# Editing a nanobody against a DUF86 domain-containing protein

The surface that this nanobody covers on its target, a DUF86 domain-containing protein, is made of helices and their adjoining loops, with aliphatic side chains lying among charged and polar ones. All structures and outcomes described here come from computation, so they are plausible but have not been checked by measurement.

Target sequence: MIYKKNQIALEDILKFCSKIEIYLKDMSKVDFENNEMVVDAVLRNLELIGEASKRLSNEFINKYLNIPWKKIIGLRNIVIHEYSDVDLDIIWDIVTKNIPETKENIQEIYHEIRNEKK

Starting nanobody: QVQLVESGGGLVQPGGSLRLSCAASGFRVFYYNMAWFRQAPGKEREGVSWLWGLEDTATYVDSVKDRFTISRHNANNTVYLQMNMLKPEDTAIYYCAASSSWDSGTGVSGFDYWGQGTQVTVSS

A model of the two together, with the target as the first chain:
Amino acid sequence: MIYKKNQIALEDILKFCSKIEIYLKDMSKVDFENNEMVVDAVLRNLELIGEASKRLSNEFINKYLNIPWKKIIGLRNIVIHEYSDVDLDIIWDIVTKNIPETKENIQEIYHEIRNEKK
Amino acid sequence: QVQLVESGGGLVQPGGSLRLSCAASGFRVFYYNMAWFRQAPGKEREGVSWLWGLEDTATYVDSVKDRFTISRHNANNTVYLQMNMLKPEDTAIYYCAASSSWDSGTGVSGFDYWGQGTQVTVSS
Repeated sequence: MIYKKNQIALEDILKFCSKIEIYLKDMSKVDFENNEMVVDAVLRNLELIGEASKRLSNEFINKYLNIPWKKIIGLRNIVIHEYSDVDLDIIWDIVTKNIPETKENIQEIYHEIRNEKK
Repeated sequence: QVQLVESGGGLVQPGGSLRLSCAASGFRVFYYNMAWFRQAPGKEREGVSWLWGLEDTATYVDSVKDRFTISRHNANNTVYLQMNMLKPEDTAIYYCAASSSWDSGTGVSGFDYWGQGTQVTVSS
């Protein structure tokens, strides 16, 4: 039960990371900043990554401490800033640097988990 | 343009309290690692407390733990340091610092933006 819940959460995180990559394909930073629909779609998927990461068990998180889980879970908090401009410079850095790194690390964990089940 | 402006320093007796403010402009404090550093006369600048961006979690050096509280107020884009039970060894110039990097660490080299500092003096 908990093992399968962690696996599903990882699959969801990988899916949402891939969606962000698709949305940003062939975009410059200026293109991104000027496309409110893409910005909203990216922000939604960042929130979903954070929500999916909250479903990971504490035992699982403590096993993989090389991943900044608190930062990743914190992505869900971005949507609560209704009174201030979203910092698009930071969002761009997150989605072009941190998200690809997170996806790669989670893919490695996912493969490790499947190998342990052999 | 990124700017950090500290205020709230002053002279206080041992056991007293002060609240430092760091008003930020040019970025949103919610996204950045925010920190307070201090530098006593003749000593190197040392970290005091950190508020990690996105996470809303705080870290303290042992010497100020349970006496100091770092917080942020996102609506006015300001970070605070509540300092209670002040001791003479807390006397220093206190600096606000910021980093956009997820892996800034706790040291001076991990922080790119700095205020000019505010003096805190604890003496009778």

Numbering runs sequentially along each chain rather than following an antibody scheme. At the start, the binder's CDR1 lies against target Asn77, Ile78, His81, Asp87 and Ile90. CDR2 covers the stretch from target Lys70 to Ile78, and Trp102 of CDR3 rests on target Pro68, Lys71, Leu75, Ile94 and Asn98. Each trial edits the current lead, initially this starting design.

## Y31F/E55G

Applied to the starting binder, Y31F/E55G is predicted to be highly detrimental to binding. In the lead, Tyr31 of CDR1 lies against target Ile78, Asp87 and Ile90, and Glu55 of CDR2 against target Lys70. The edits remove a hydroxyl and an acidic side chain beside a lysine. The variant cannot be placed reliably, and either change could be responsible.

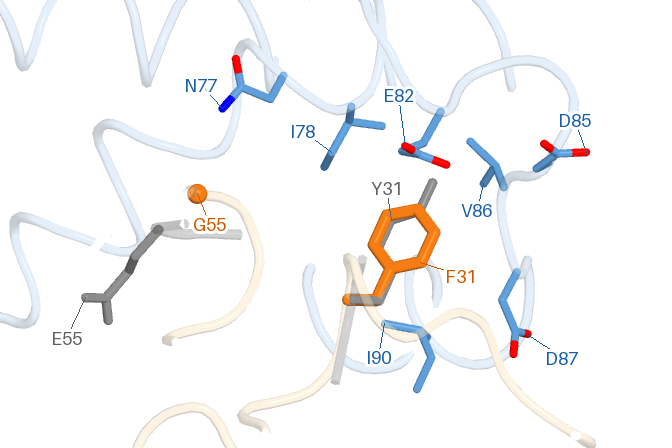
Y31F/E55G near target Ile78, Asp87 and Ile90, with old side chains in gray, new ones in orange and target residues in blue. Only one of the repeated predictions is pictured each time, with dashes for its possible hydrogen bonds; a bond that most other predictions lack is treated as absent in the text.

## G53S/L54R

Versus the current lead, the G53S/L54R variant is probably a much weaker binder. The backbones of these CDR2 residues originally hydrogen-bond to target Lys71 and Asn77, respectively, while Leu54 covers target Gly74 and Ile78. No dependable binding mode remains. Serine may constrain the loop, or arginine may suit this nonpolar patch beside a lysine poorly.

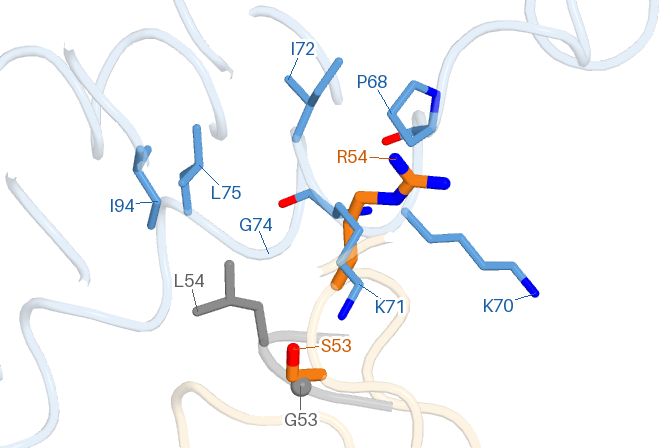
G53S/L54R laid onto the earlier design's pose, near target Lys71, Gly74 and Leu75.

## F27L/Y31W

With F27L/Y31W, the binder is expected to underperform the current lead. Phe27 in CDR1 has no stable contact with the target, though it may support the loop. Tryptophan at 31 brings a larger ring to the site beside target Ile78, Asp87 and Ile90. The variant's placement is uncertain, and the two effects cannot be separated.

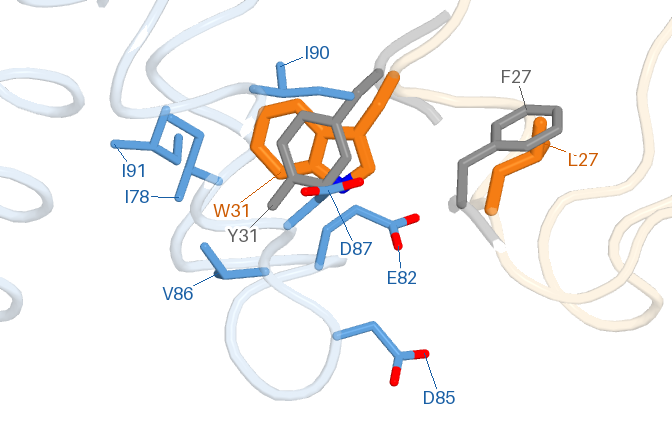
F27L/Y31W, with target Ile78, Asp87 and Ile90 among the residues drawn.

## F30L

F30L is predicted to benefit binding. Phe30 of CDR1 rests on target Asn77, Ile78 and His81, whereas leucine only grazes Asn77. Meanwhile, binder Asp56 gains a salt bridge to target Arg76 and a hydrogen bond to Asn77. The smaller side chain may let CDR2 settle into these polar contacts. This variant becomes the current lead.

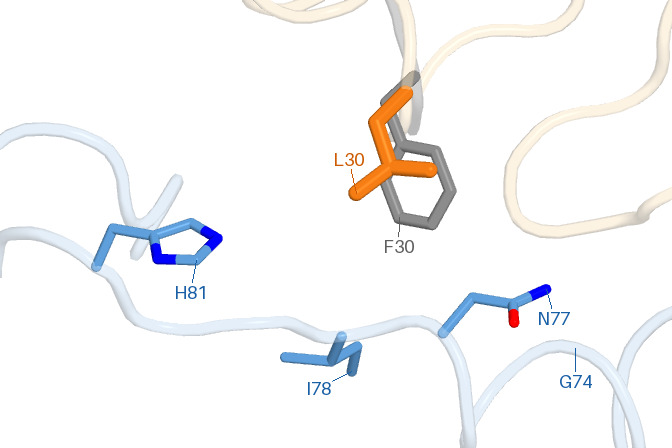
F30L beside target Gly74, Asn77, Ile78 and His81.

## D103W

Against the current lead, the D103W variant probably binds far more weakly. Asp103 in CDR3 has no persistent target contact, and with tryptophan there the binder has no well-defined position. The edit trades a small acid for a bulky aromatic ring, but the contacts do not explain the loss.

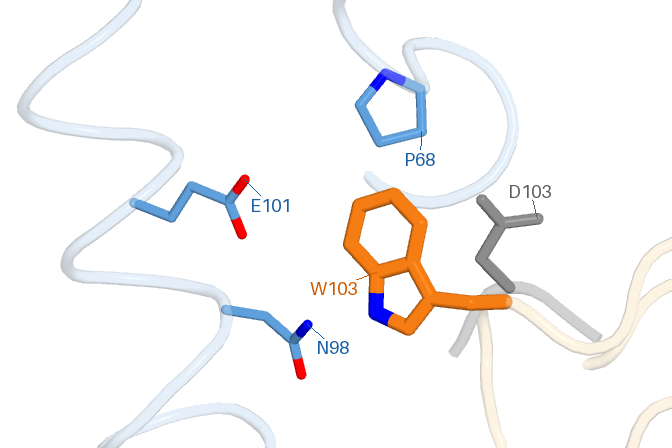
D103W laid onto the earlier design's pose, near target Pro68, Asn98 and Glu101.

## Y32I

The binder carrying Y32I is computed to fall far short of the current lead. Tyr32 of CDR1 lies against target Ile90, and the variant has no reliable binding mode. Isoleucine keeps the hydrophobic character, but its branching next to the backbone may fit this loop position poorly.

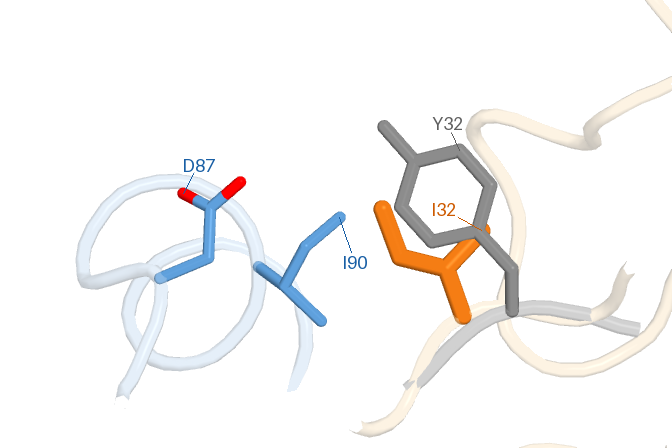
Y32I near target Asp87 and Ile90.

## R28N

In this binder, R28N is predicted to be very harmful to binding. Arg28 of CDR1 only brushes target Asp85, yet the asparagine variant cannot be placed with confidence. A long, positive side chain may matter near this acidic loop even without close packing, and asparagine is both short and neutral.

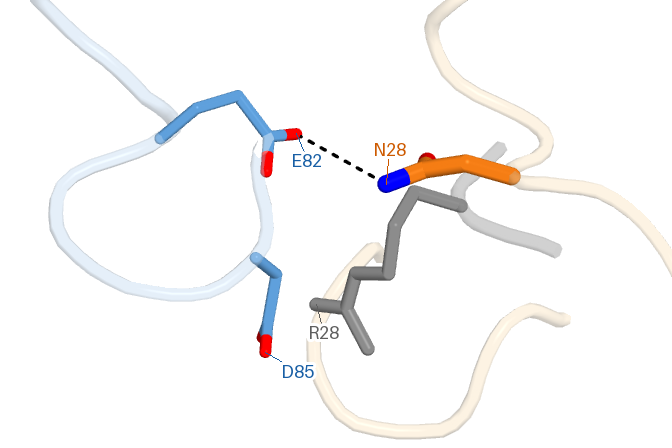
R28N near target Glu82 and Asp85.

## Y32M/W102E

Relative to the current lead, Y32M/W102E is probably a far weaker binder. Tyr32 covers target Ile90, while Trp102 of CDR3 spans target Pro68, Lys71, Ile94 and Asn98. No convincing complex forms. Putting a carboxylate on a largely nonpolar patch is a plausible cause, though the methionine may contribute.

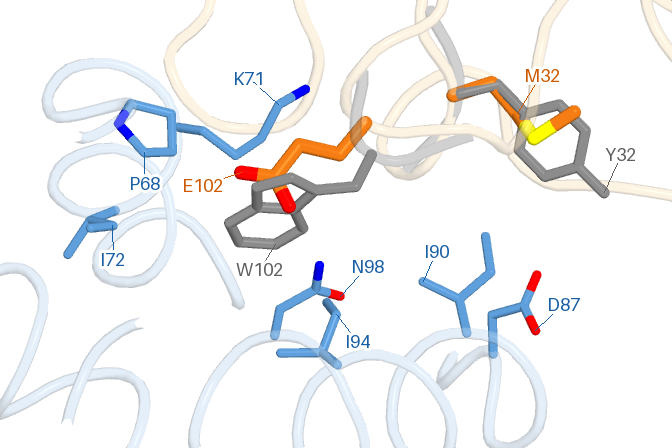
Y32M/W102E laid onto the earlier design's pose, near target Pro68, Lys71, Ile90 and Ile94.

## R28Y

With R28Y, the binder is expected to perform far below the current lead. Arginine's light contact with target Asp85 gives way to an uncertain placement of the whole binder. Tyrosine supplies the bulk that asparagine lacks and fares no better, which points to charge as the missing property.

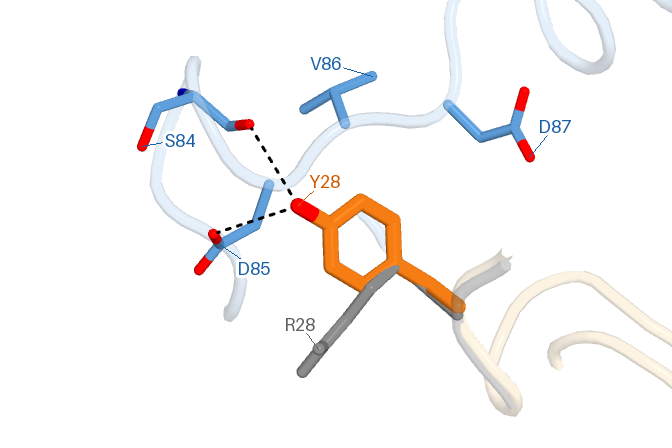
R28Y beside target Ser84, Asp85, Val86 and Asp87.

## L54F

Here L54F is predicted to be strongly detrimental to binding. Leu54 sits against target Gly74, and its backbone hydrogen-bonds to target Asn77. The variant has no trustworthy binding mode. Both side chains are hydrophobic, so the ring's size or rigid shape is the likelier problem.

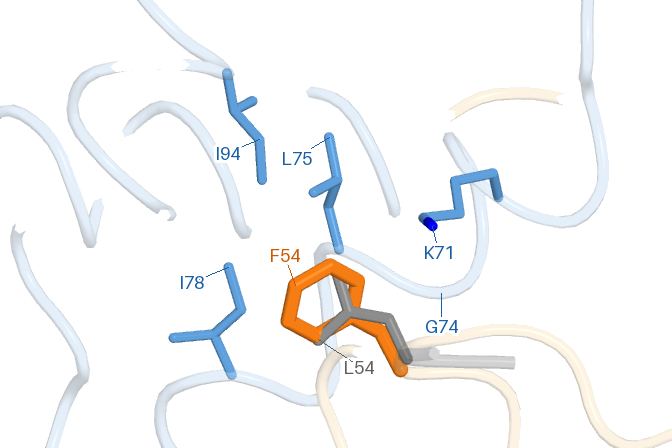
L54F near target Lys71, Gly74, Leu75, Ile78 and Ile94.

## S101P/G105R

Versus the current lead, the S101P/G105R variant is probably a much stronger binder. Neither original CDR3 residue holds a steady target contact, nor does Arg105. Pro101, however, rests on target Ile90 and makes a backbone hydrogen bond to target Lys71.

The rest of the interface adjusts. Binder Arg28 and Tyr31 hydrogen-bond to the backbones of target Asp85 and Asp87, respectively, and Trp102 reaches target Ile72. In CDR2, Gly53 loses its bond to Lys71, and Leu54 leaves target Gly74 and Asn77. Proline may stiffen CDR3 in a useful shape, but the credit belongs to the pair, and both edits pass into the new lead.

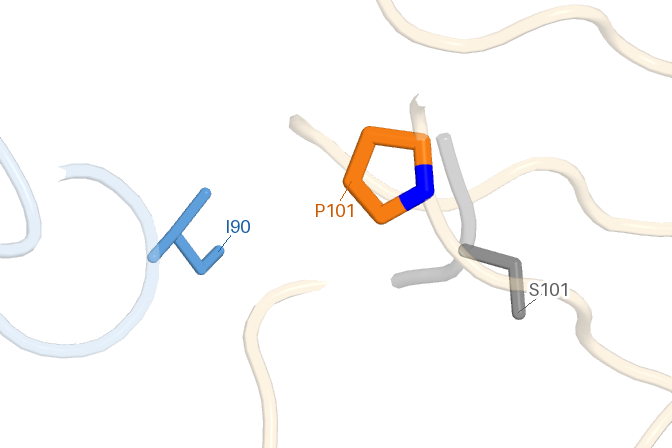
S101P, from the S101P/G105R variant, beside target Ile90.

## Y32N/N33L

The Y32N/N33L binder is computed to underperform the current lead by a wide margin. Position 32 loses its packing on target Ile90, and both new CDR1 residues merely graze target Lys71, as Asn33 does in the lead. The binder shifts, gaining contacts with target Lys70, His81 and Glu82 but losing the Arg28 salt bridge to target Asp85 and CDR2 packing on Lys71. Exchanging the nonpolar and polar roles of these neighbours may unseat the loop.

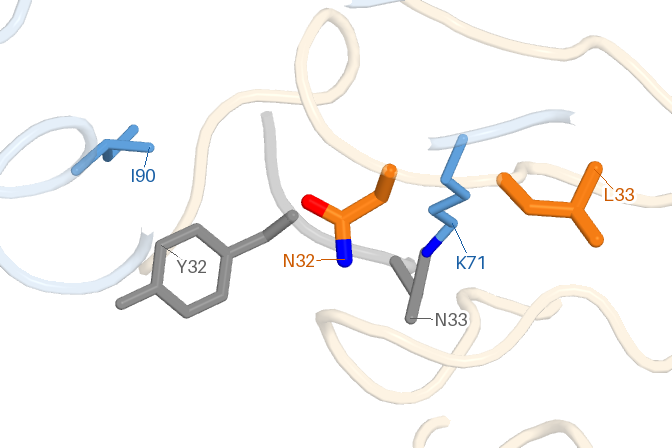
Y32N/N33L near target Lys71 and Ile90.

## P101R

Applied to this binder, P101R is predicted to weaken binding. Arginine gives up proline's packing on target Ile90 and its backbone bond to target Lys71, which it now barely reaches. Binder Asn33 and Gly53 hydrogen-bond to Lys71 instead, but Glu55 loses its salt bridge there. A flexible, charged residue seems a poor substitute for the compact ring.

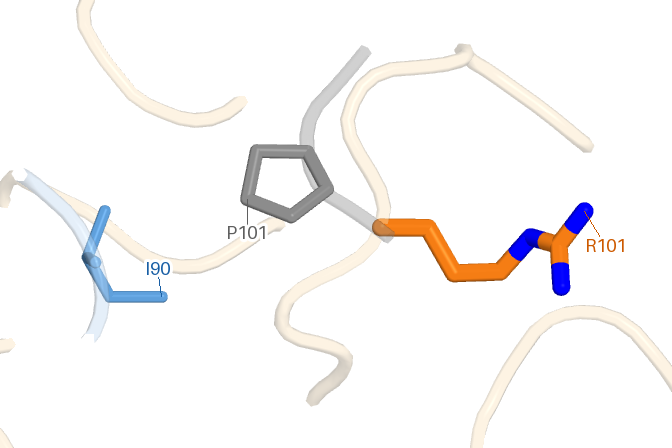
P101R beside target Ile90.

## P101D

Compared with the current lead, P101D probably binds much more weakly. Aspartate also loses the Ile90 packing and only skims target Lys71. Binder Asn33 and Gly53 again bond to that lysine, but Arg28 and Tyr31 release the backbone of target Asp85 and Asp87. Since either charge does harm, proline's rigidity or nonpolar surface probably matters.

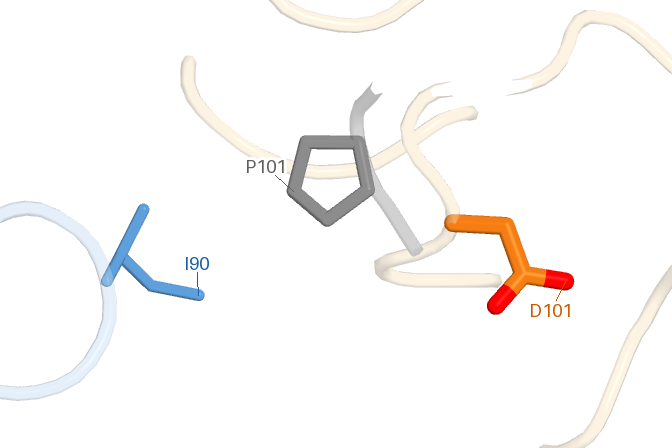
P101D beside target Ile90.

## L54F with Pro101 and Arg105

With L54F, the binder is expected to trail the current lead by far. Leu54 now lies on target Lys71 and Leu75. Phenylalanine leaves Lys71 and spreads across target Gly74, Leu75, Ile78 and Ile94, while binder Gly53 regains its bond to Lys71. The broader contact does not explain the loss, although the ring again appears to fit less well than leucine.

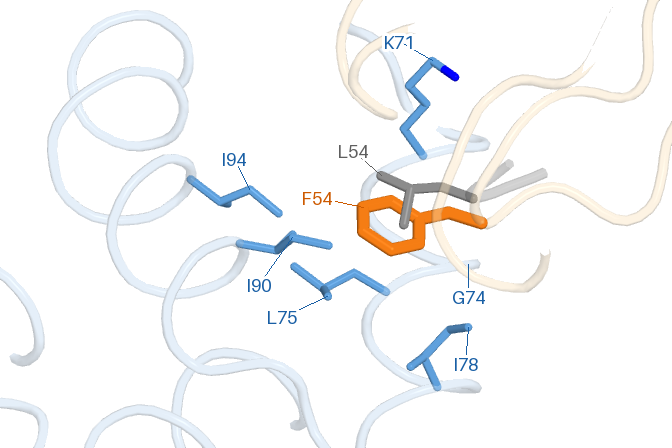
L54F among target Lys71, Gly74, Leu75, Ile78 and Ile94.

## Y31S

Y31S is predicted to be roughly neutral for binding. Tyr31 covers target Ile78, Asp87 and Ile90 and bonds to the Asp87 backbone, whereas serine only brushes Asp87. Binder Arg28 also loses its bond to the target Asp85 backbone. New contacts may compensate, as Leu30 meets target His81 and Leu54 returns to target Gly74 and Asn77. The lead keeps tyrosine.

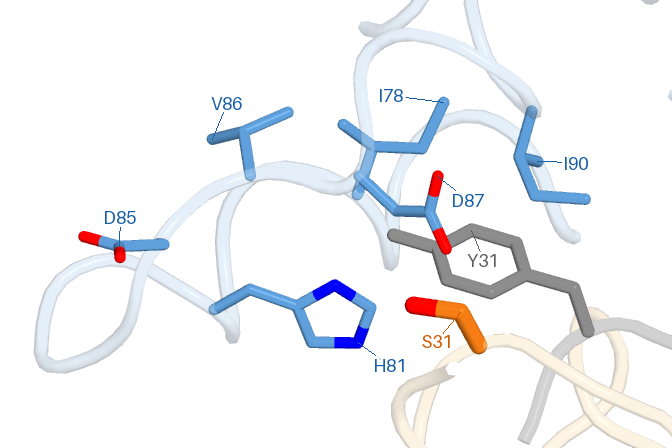
Y31S near target Ile78, Asp87 and Ile90.

## R28K/Y32L

Versus the current lead, R28K/Y32L is probably an equally good binder. Lysine keeps the salt bridge to target Asp85, though not arginine's backbone bond there or its packing on target Asp87. Leucine touches target Ile90 more lightly than tyrosine does. The result supports a role for positive charge at 28 and suggests that 32 need not be aromatic in this setting. Neither edit is carried forward.

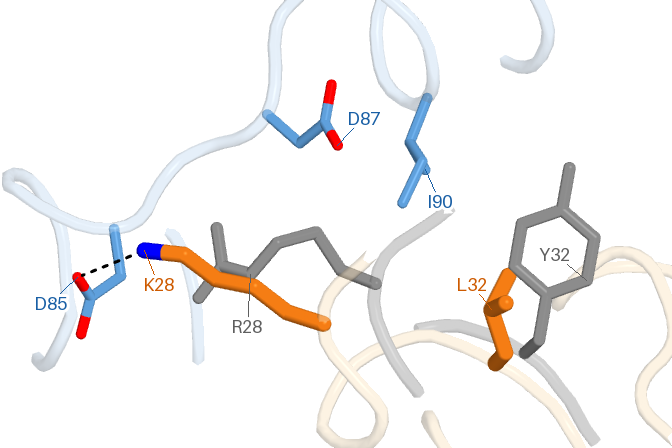
R28K/Y32L near target Asp85, Asp87 and Ile90.

## D103W with Pro101 and Arg105

With D103W, the binder is computed to outperform the current lead. Asp103 here makes a backbone hydrogen bond to target Lys71, and tryptophan exchanges it for packing on target Pro68, a natural partner for an aromatic ring. Binder Asn33 and Gly53 bond to Lys71, and Trp102 extends to target Ile99. The same edit is predicted to be very harmful before S101P/G105R, so that pair may position CDR3 to accommodate the ring. This variant becomes the lead.

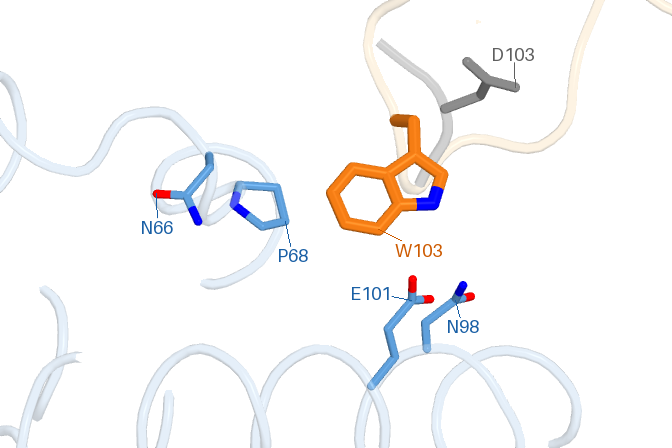
D103W near target Asn66, Pro68, Asn98 and Glu101.

## The final design

The best design overall carries F30L/S101P/D103W/G105R. It is predicted to bind far better than the starting nanobody, with a confidently modelled interface.

Final nanobody: QVQLVESGGGLVQPGGSLRLSCAASGFRVLYYNMAWFRQAPGKEREGVSWLWGLEDTATYVDSVKDRFTISRHNANNTVYLQMNMLKPEDTAIYYCAASSPWWSRTGVSGFDYWGQGTQVTVSS

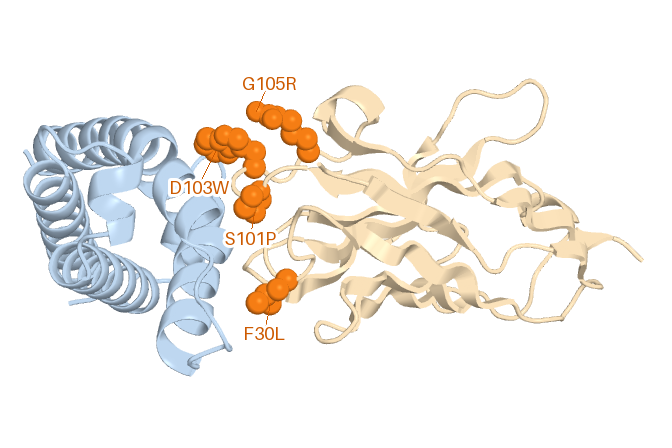
The whole final complex, with the target in pale blue, the binder in pale orange and side chains that differ from the start as orange spheres.

## What this target wants from a binder

The predictions favor a CDR3 that presents rigid, nonpolar rings. Binder Trp102 has the broadest footprint, covering target Pro68, Lys71, Ile72, Ile94, Asn98 and Ile99 and hydrogen-bonding to Thr102. Proline is preferred to either charged residue tried at 101, and tryptophan at 103 helps only in the design containing Pro101 and Arg105. The separate contribution of Arg105 is unknown.

Target Lys71 is the polar hub, receiving hydrogen bonds from binder Asn33 and the backbones of Gly53 and Pro101, and a salt bridge from Glu55. At the acidic loop around target Asp85, the predictions favor a long, positive side chain at binder position 28. Leucine is preferred to phenylalanine at both 30 and 54. Position 32, facing target Ile90, suits tyrosine and tolerates leucine alongside Lys28, while 31 accepts serine despite tyrosine's extensive contacts.

The changes to avoid, on these predictions, are a neutral residue at 28, isoleucine at 32, phenylalanine at 54 and a charge at 101. Replacing Asn33, Gly53, Glu55 or Trp102 also looks risky, although each is altered only together with a second edit.